# Designing an antibody Fv against a cassava pentatricopeptide-repeat domain

The target is the repeat region of a PRORP domain-containing protein from cassava, Manihot esculenta.

Target sequence: MEESQLKPDLVTYSILINGMCKAGKINDAKELFSSLFENGLQPDVYVYSTIMKGLCQQGLMDEAYKVFKDMEKVGCLPNNCCYNIIIQGFLKHEDLPKASELIIEMVDKGFSADAATTELVVHLSLNNDLILRLLKVLARI

The site is a group of helices and their connecting loops. It includes the polar run of His93, Glu94 and Asp95, with Met61, Pro97 and a loop spanning Asn127 to Asp129 nearby. Every structure and binding verdict here comes from computation, not from experiment.

Starting Fv: VH: EVQLQQSGAELVKPGASVKLSCTASGFTFTSKPIHWVKQRPEQGLEWIGRINPKSGYTKYDPKFQGKATITADTSSNTAYLQLSSLTSEDTAVYYCARLSSGYYWGQGTTLTVSS VL: DIVLTQSQKFMSTSVGDRVSVTCKASQNINFALAWYQQKPGQSPKALIYSADSRHSGVPDRFTGSGSGTDFTLTISNVQSEDLAEYFCQQLSQYPFTFGGGTKLEIK

Predicted complex (target, then binder):
Amino acid sequence: MEESQLKPDLVTYSILINGMCKAGKINDAKELFSSLFENGLQPDVYVYSTIMKGLCQQGLMDEAYKVFKDMEKVGCLPNNCCYNIIIQGFLKHEDLPKASELIIEMVDKGFSADAATTELVVHLSLNNDLILRLLKVLARI
Amino acid sequence: EVQLQQSGAELVKPGASVKLSCTASGFTFTSKPIHWVKQRPEQGLEWIGRINPKSGYTKYDPKFQGKATITADTSSNTAYLQLSSLTSEDTAVYYCARLSSGYYWGQGTTLTVSS
Amino acid sequence: DIVLTQSQKFMSTSVGDRVSVTCKASQNINFALAWYQQKPGQSPKALIYSADSRHSGVPDRFTGSGSGTDFTLTISNVQSEDLAEYFCQQLSQYPFTFGGGTKLEIK
């Protein structure tokens, strides 16, 4: 009977981290993310995506981008969801140079914009003629 | 109608800090990044950085990292540029600008650093 | 950093002439280029965005052209009030650098 010692799995960490992010407790979420390593776990793509999304929602884009790059370094490759999360963060902050760079990278790796990313692009195109022209160029890929 | 009203001229001593202001009207302050630009007659125009007023997200030219700090106060529709450890090279006109959905520049603030 | 080179620092012309101000980027910036006019003692005034699109209220005699690395601001039928310095700025990559400027003088 192993009920006396239950270890949180990565799904449990992802749920808890997401809860902290939704509550605006980004520092608590970062501490919980760090505790994964103390408990002998390695973050998977879901845990990375969750903390990245929380960081983006708080406007901590430099930290979110570092997490995105760090996951590549440790062999946890960003998936379609990861690309869309980080791109949406930069788009919401009108960091068009970085967003454009990442959109090109995403398409080059065979991924595509989701509905939320597409809606942000359309919205920004109505309010910024520069982004409209860049997206017309990128759509020709 | 879109206006960026900047604070008045400053005369400061080397080693001091200064905080320049830029108050927005005629648009939703939180909806657009505010940029800061330095102009010297011999060196031309230099982009310092930008801020998203809603989140506080900033980007800087690396050569202004540690020199410049850009902040915003959404309750007063005001962006700020703080310059630290002032030297004669900081003597310039400083502009705030909105560079999307129409380009609008403030009137500029002259900073003179002199002993 | 992307360097924008305006090779002519000074240009002299006459009312009614056509003049072209050039801006060369050190790498491809697609269409992410703006043109500004600055008169003495004034803040910059935006003329052109996205390389070739005029801002509202800018006279038709100001025309932007080019893409990639080579850009031109053409002023047709030059007027005496066009006496100013003209700058390009790229908005493709941080930092958003400016050209060195071209001073237009009217004979």

Binder residues are marked VH or VL and numbered sequentially along each chain; unmarked residues belong to the target. At the start, VH Lys32 forms a salt bridge with Glu94, and VH Arg50 hydrogen bonds to the backbone of His93 and Glu94. VH Tyr57 and VL Tyr94 both hydrogen bond to Asp95. Each step modifies the working design, the best one so far, and is judged against it.

Step 1. VL D52E makes the Fv less likely to bind, by the model. The aspartate in CDR-L2 has no steady target contact, and glutamate keeps its charge while adding a carbon. The variant has no reliable predicted pose, and the contacts do not explain why. Asp stays.

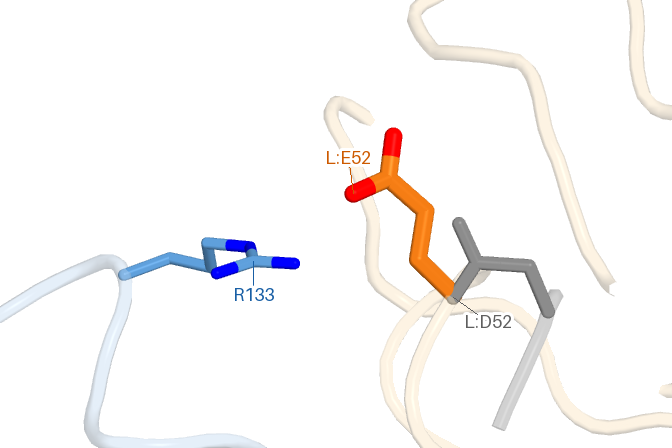
VL D52E near Arg133, with the old side chain in gray, the new one in orange and target residues in blue. The close-ups each come from a single predicted structure, whose polar contacts are dashed; only those that persist from model to model count as bonds in the text.

Step 2. With VH K59T + VL F96Q, predicted binding becomes far less likely. VH Lys59 only grazes Asp95, while VL Phe96 in CDR-L3 rests against Pro97. The model cannot place the variant confidently. Losing an aromatic partner for the proline ring may matter, but so may losing a positive charge near Asp95. Neither change is kept.

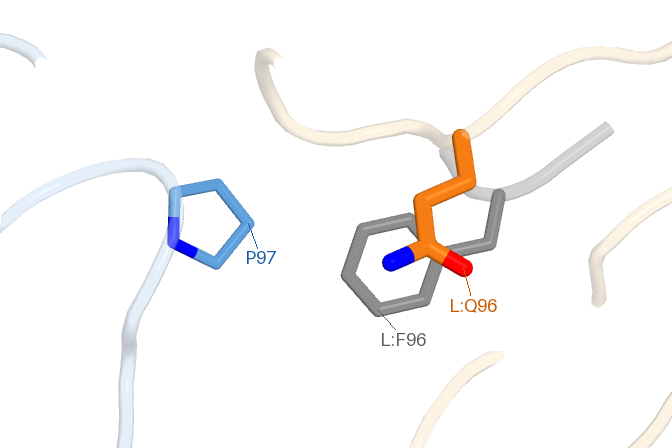
VL F96Q beside Pro97.

Step 3. The model rates VH R50H + VH S101T much less likely to bind. VH Arg50 in CDR-H2 normally reaches the backbone of His93 and Glu94, and VH Ser101 in CDR-H3 bonds to the backbone of Asn127. No dependable pose emerges. Histidine may be too short, or threonine's extra methyl may crowd the loop, and both are dropped.

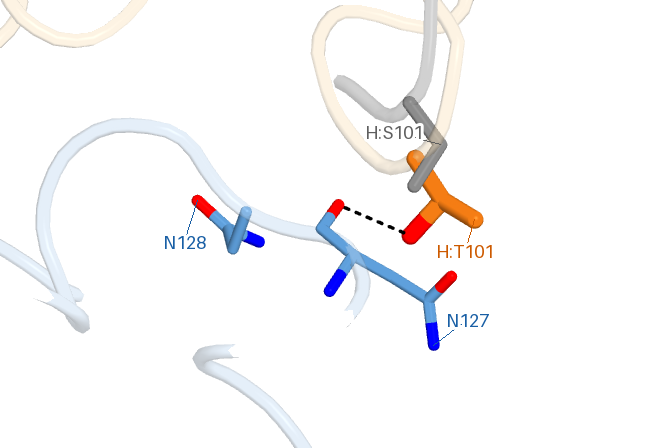
VH S101T with Asn127 and Asn128.

Step 4. VH S55G + VL S92W is more likely to bind, by the model, and becomes the working design. In CDR-H2, VH Ser55 gives up its hydrogen bond and packing with His93, leaving a glycine that skims Gln58, Gly59 and Leu60. In CDR-L3, a serine that hardly reaches Pro97 becomes a tryptophan lying against Leu130. VH Asn52 also gains a bond to the His93 backbone, and VH Tyr57 adds contacts with Asp62 and Phe90. Covering leucine with a large ring and letting CDR-H2 resettle are both plausible benefits.

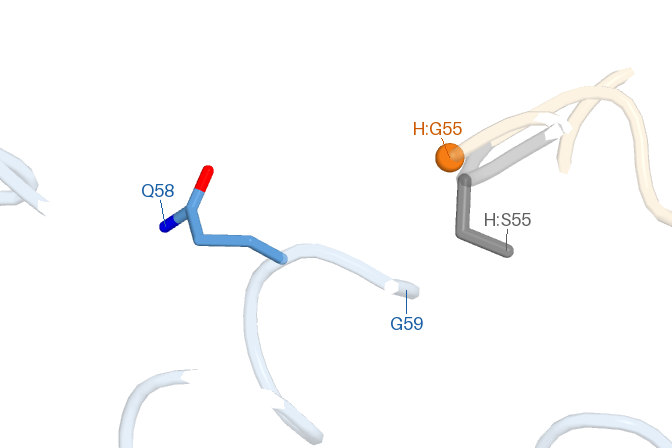
VH S55G near Gln58 and Gly59, with the old binder superimposed on the new pose.

Step 5. VH R50K + VH S100L lowers the modelled likelihood of binding. VH Lys50 forms a salt bridge with Asp95 in place of arginine's backbone bonds. VH Leu100 trades serine's hydrogen bond to Glu94 for packing against Glu94 and Leu96, plus a backbone bond to Asn128, while VH Ser101 picks up Glu94. The new contacts apparently do not repay the lost ones, so the pair is set aside.

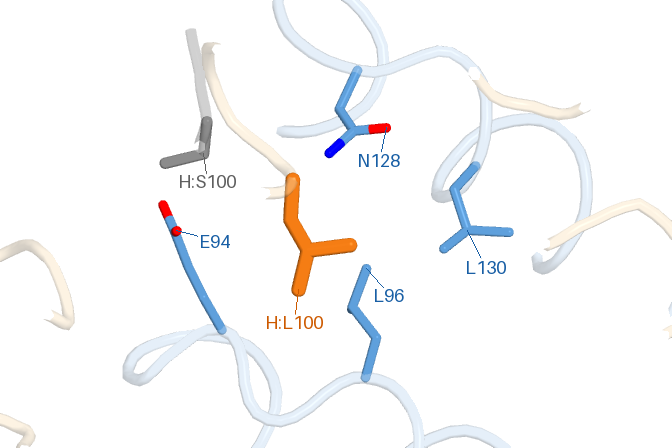
VH S100L among Glu94, Leu96, Asn128 and Leu130.

Step 6. After VH Y57R + VL W92S, the Fv is far less likely to bind in the prediction. VH Tyr57 lies across Met61, Asp62, Phe90 and Asp95, offering both a flat ring and a hydroxyl. Arginine could suit the acids but lacks that ring, and VL Ser92 removes the bulk that covers Leu130. The variant finds no convincing pose, and either loss could be responsible. Both aromatics stay.

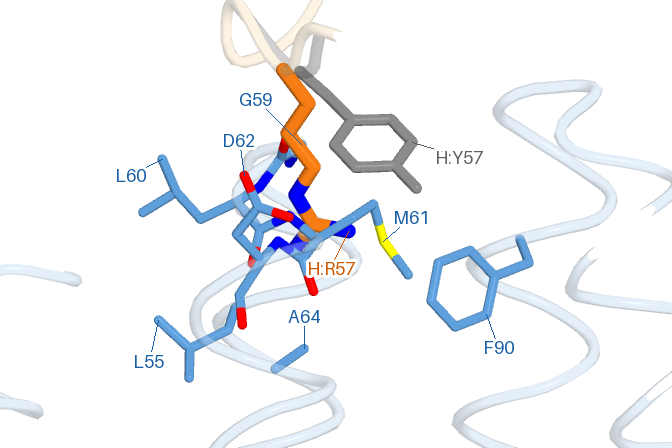
VH Y57R overlaid on the earlier design's pose, near Met61, Asp62 and Phe90.

Step 7. By the model, VH Y103H is less likely to bind. Neither residue holds a steady target contact from this CDR-H3 position, although VL Leu91 now meets Leu130. The contacts leave the decline unexplained; tyrosine may help support the loop, and it is retained.

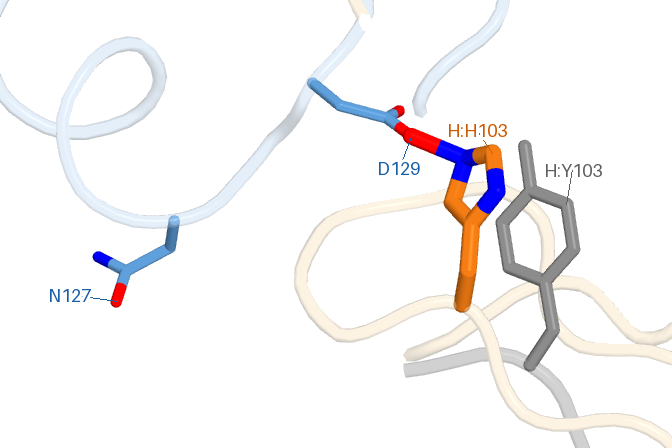
VH Y103H near Asn127 and Asp129.

Step 8. VH P33F + VH Y103N sharply reduces the computed likelihood of binding. VH Pro33 in CDR-H1 sits against Glu94, while VH Tyr103 has no stable partner, and the variant cannot be placed with confidence. Phenylalanine may be too bulky beside Glu94, though step 7 suggests that losing the tyrosine could also contribute. The pair is discarded.

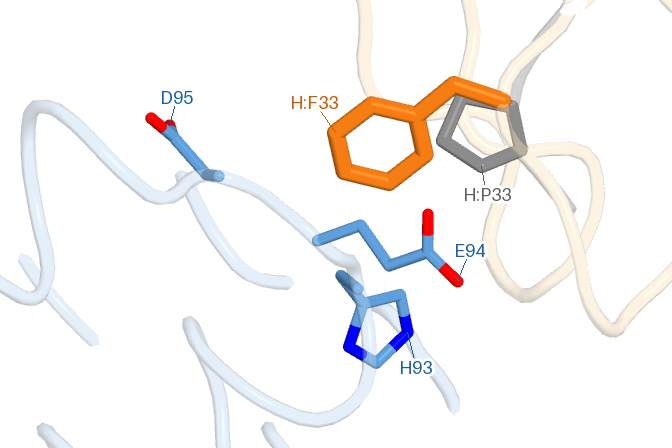
VH P33F overlaid on the earlier design's pose, beside His93, Glu94 and Asp95.

Step 9. VH N52H is more likely to bind, according to the model, and is carried forward. Asparagine in CDR-H2 both touches His93 and bonds to its backbone, whereas histidine keeps only the packing. Since the design improves despite losing a hydrogen bond, a compact polar ring may simply fit better against the target's histidine.

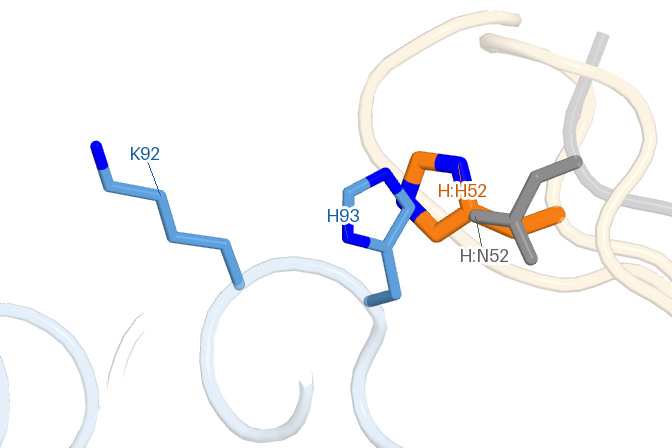
VH N52H next to Lys92 and His93.

Step 10. On its own, VH R50N leaves the Fv far less likely to bind in the model. Arginine's bonds to the His93 and Glu94 backbone disappear, and asparagine finds no lasting contact. Together with the histidine and lysine variants, this suggests that the position needs arginine's reach and its multiple hydrogen bond donors. Arg remains.

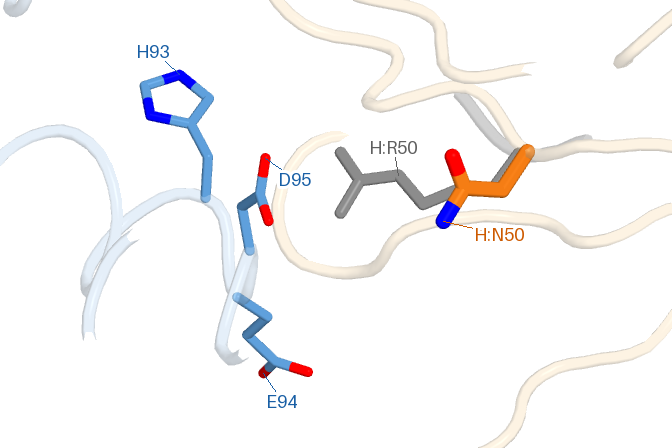
VH R50N with His93, Glu94 and Asp95.

Step 11. Predicted binding is less likely with VL Y49F + VL S50I. Framework residue VL Tyr49 has no steady contact at this stage, and phenylalanine settles against Asp129. In CDR-L2, VL Ser50 bonds to the Asp129 backbone and, through its own backbone, to Arg133; isoleucine instead packs against Asp129 and Leu132. VH Ser101 also loses its packing with Asn127. Replacing polar groups with greasy ones may suit this charged patch poorly, and neither change survives.

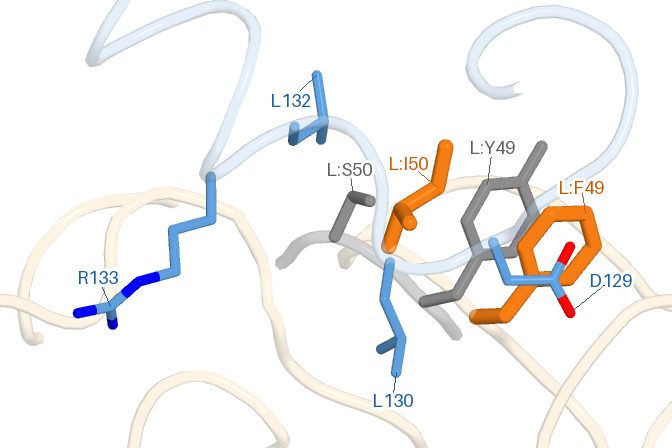
VL S50I and VL Y49F near Asp129, Leu130, Leu132 and Arg133.

Step 12. VH Y103N + VL N30Y comes out less likely to bind, by the model. VH Tyr103 now brushes Asp129, a contact asparagine does not keep. In CDR-L1, VL Asn30 has no regular partner, and tyrosine only just reaches Leu134. VL Trp92 gains a contact with the target's Ser100, but VH Ser100 loses its bond to Glu94. The exchange seems a poor one, and the working design stands.

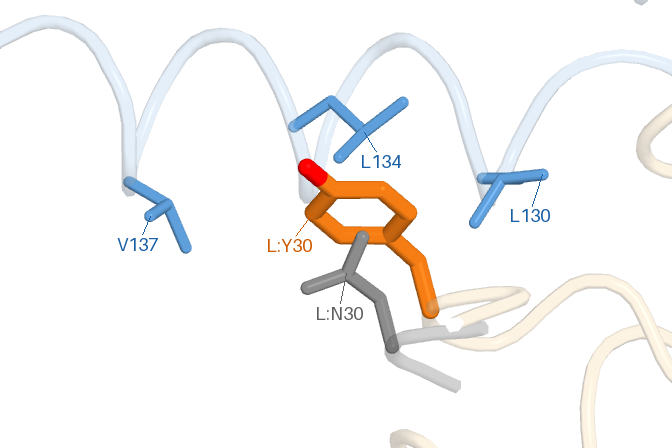
VL N30Y near Leu130, Leu134 and Val137.

Step 13. The model finds VH H52F + VL W92S much less likely to bind. VH His52 lies against His93, and VL Trp92 currently rests on Leu134; with both replaced, no trustworthy pose appears. Phenylalanine keeps a ring but loses histidine's polarity. The return to VL Ser92 echoes step 6, hinting that tryptophan matters, though neither step isolates it. Both changes are dropped.

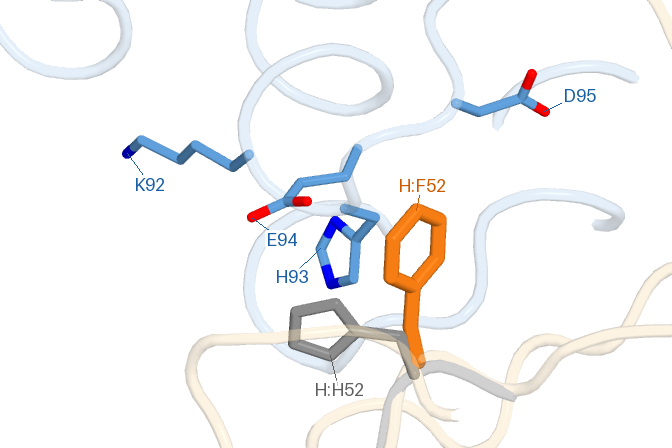
VH H52F overlaid on the earlier design's pose, with Lys92, His93, Glu94 and Asp95.

Step 14. VH S31K + VL F96W brings a large fall in the predicted likelihood of binding. VH Lys31 in CDR-H1 grazes Glu94 just as serine does, forming no salt bridge. VL Trp96 loses phenylalanine's contact with Pro97 and scarcely reaches Leu130. VL Tyr94 also lets go of Asp95, and VH Ser101 no longer packs against Asn127. The larger ring may disturb CDR-L3's fit, and the pair is not kept.

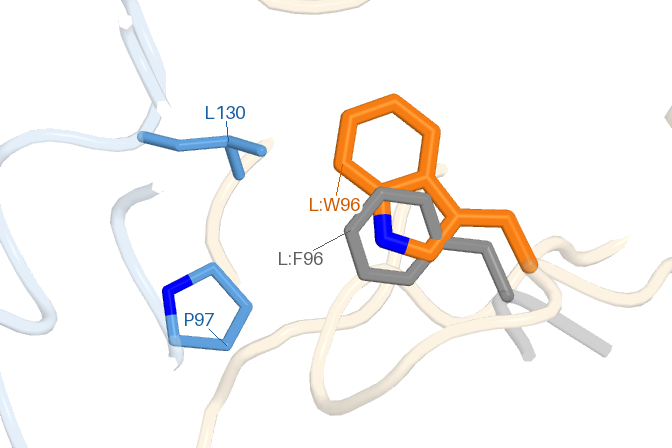
VL F96W with Pro97 and Leu130.

Step 15. VH P33A + VL F31N is more likely to bind, by the model, and becomes the working design. VH Pro33 packs against Glu94, whereas alanine makes a backbone hydrogen bond to it, plausibly through the NH that proline lacks. Unlike the phenylalanine of step 8, it adds no bulk. In CDR-L1, VL Phe31 only skims Leu130 and Arg133, while asparagine nestles against Leu132. VH Ser101 loses its packing with Asn127. Either change, or both, could account for the gain.

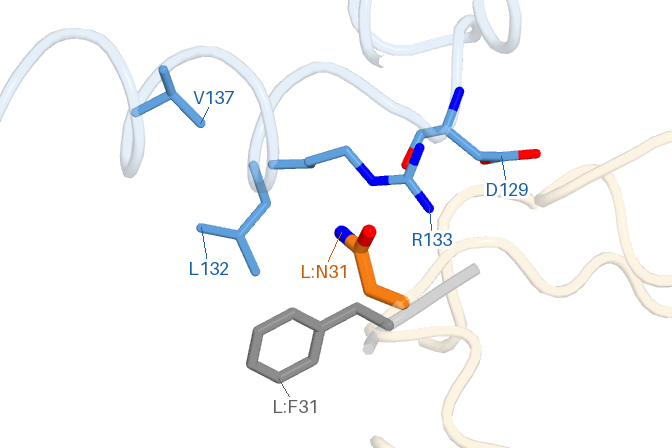
VL F31N among Asp129, Leu132, Arg133 and Val137.

The best design overall carries VH P33A + N52H + S55G and VL F31N + S92W. By the model, it is far more likely to bind than the starting Fv, and its predicted interface is confident.

Final Fv: VH: EVQLQQSGAELVKPGASVKLSCTASGFTFTSKAIHWVKQRPEQGLEWIGRIHPKGGYTKYDPKFQGKATITADTSSNTAYLQLSSLTSEDTAVYYCARLSSGYYWGQGTTLTVSS VL: DIVLTQSQKFMSTSVGDRVSVTCKASQNINNALAWYQQKPGQSPKALIYSADSRHSGVPDRFTGSGSGTDFTLTISNVQSEDLAEYFCQQLWQYPFTFGGGTKLEIK

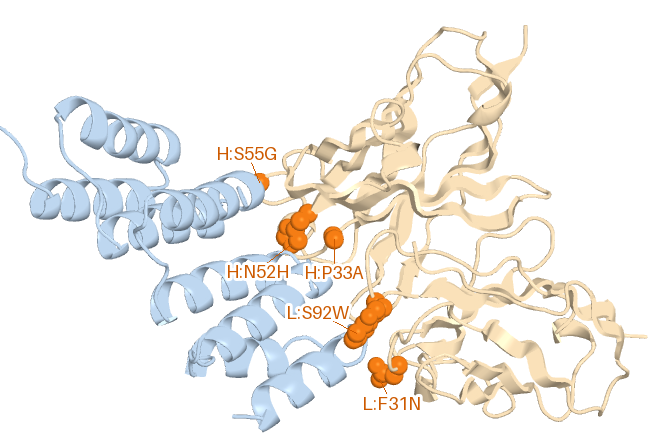
The final complex, with the target in pale blue, the binder in pale orange and side chains that differ from the start as orange spheres.

## What this target wants

The predictions favor a firm polar hold on His93, Glu94 and Asp95. Single changes support arginine at VH 50 for reaching the backbone and histidine at VH 52 for packing against His93. Around them, Glu94 takes a salt bridge from VH Lys32 and hydrogen bonds from VH Ser100 and the backbone of the small VH Ala33. Asp95 bonds to two tyrosines, VH Tyr57 and VL Tyr94.

The favored design also puts rings on nonpolar surfaces, though the evidence here comes from paired changes. VH Tyr57 covers Met61 and Phe90, VL Phe96 meets Pro97, and VL Trp92 lies against Leu130 and Arg133. Asp129 ends up hydrogen bonded to VH Tyr103 and the backbone of VL Ser50, while compact residues serve at VH 55 and VL 31.

The model argues against replacing VH Arg50 or VH Tyr103, or lengthening VL Asp52. More tentatively, it disfavors bulk at VH 33, shrinking VL Trp92, swapping out VH Tyr57 or VL Phe96, and trading the serines at VH 100 and VL 50 for hydrophobic side chains.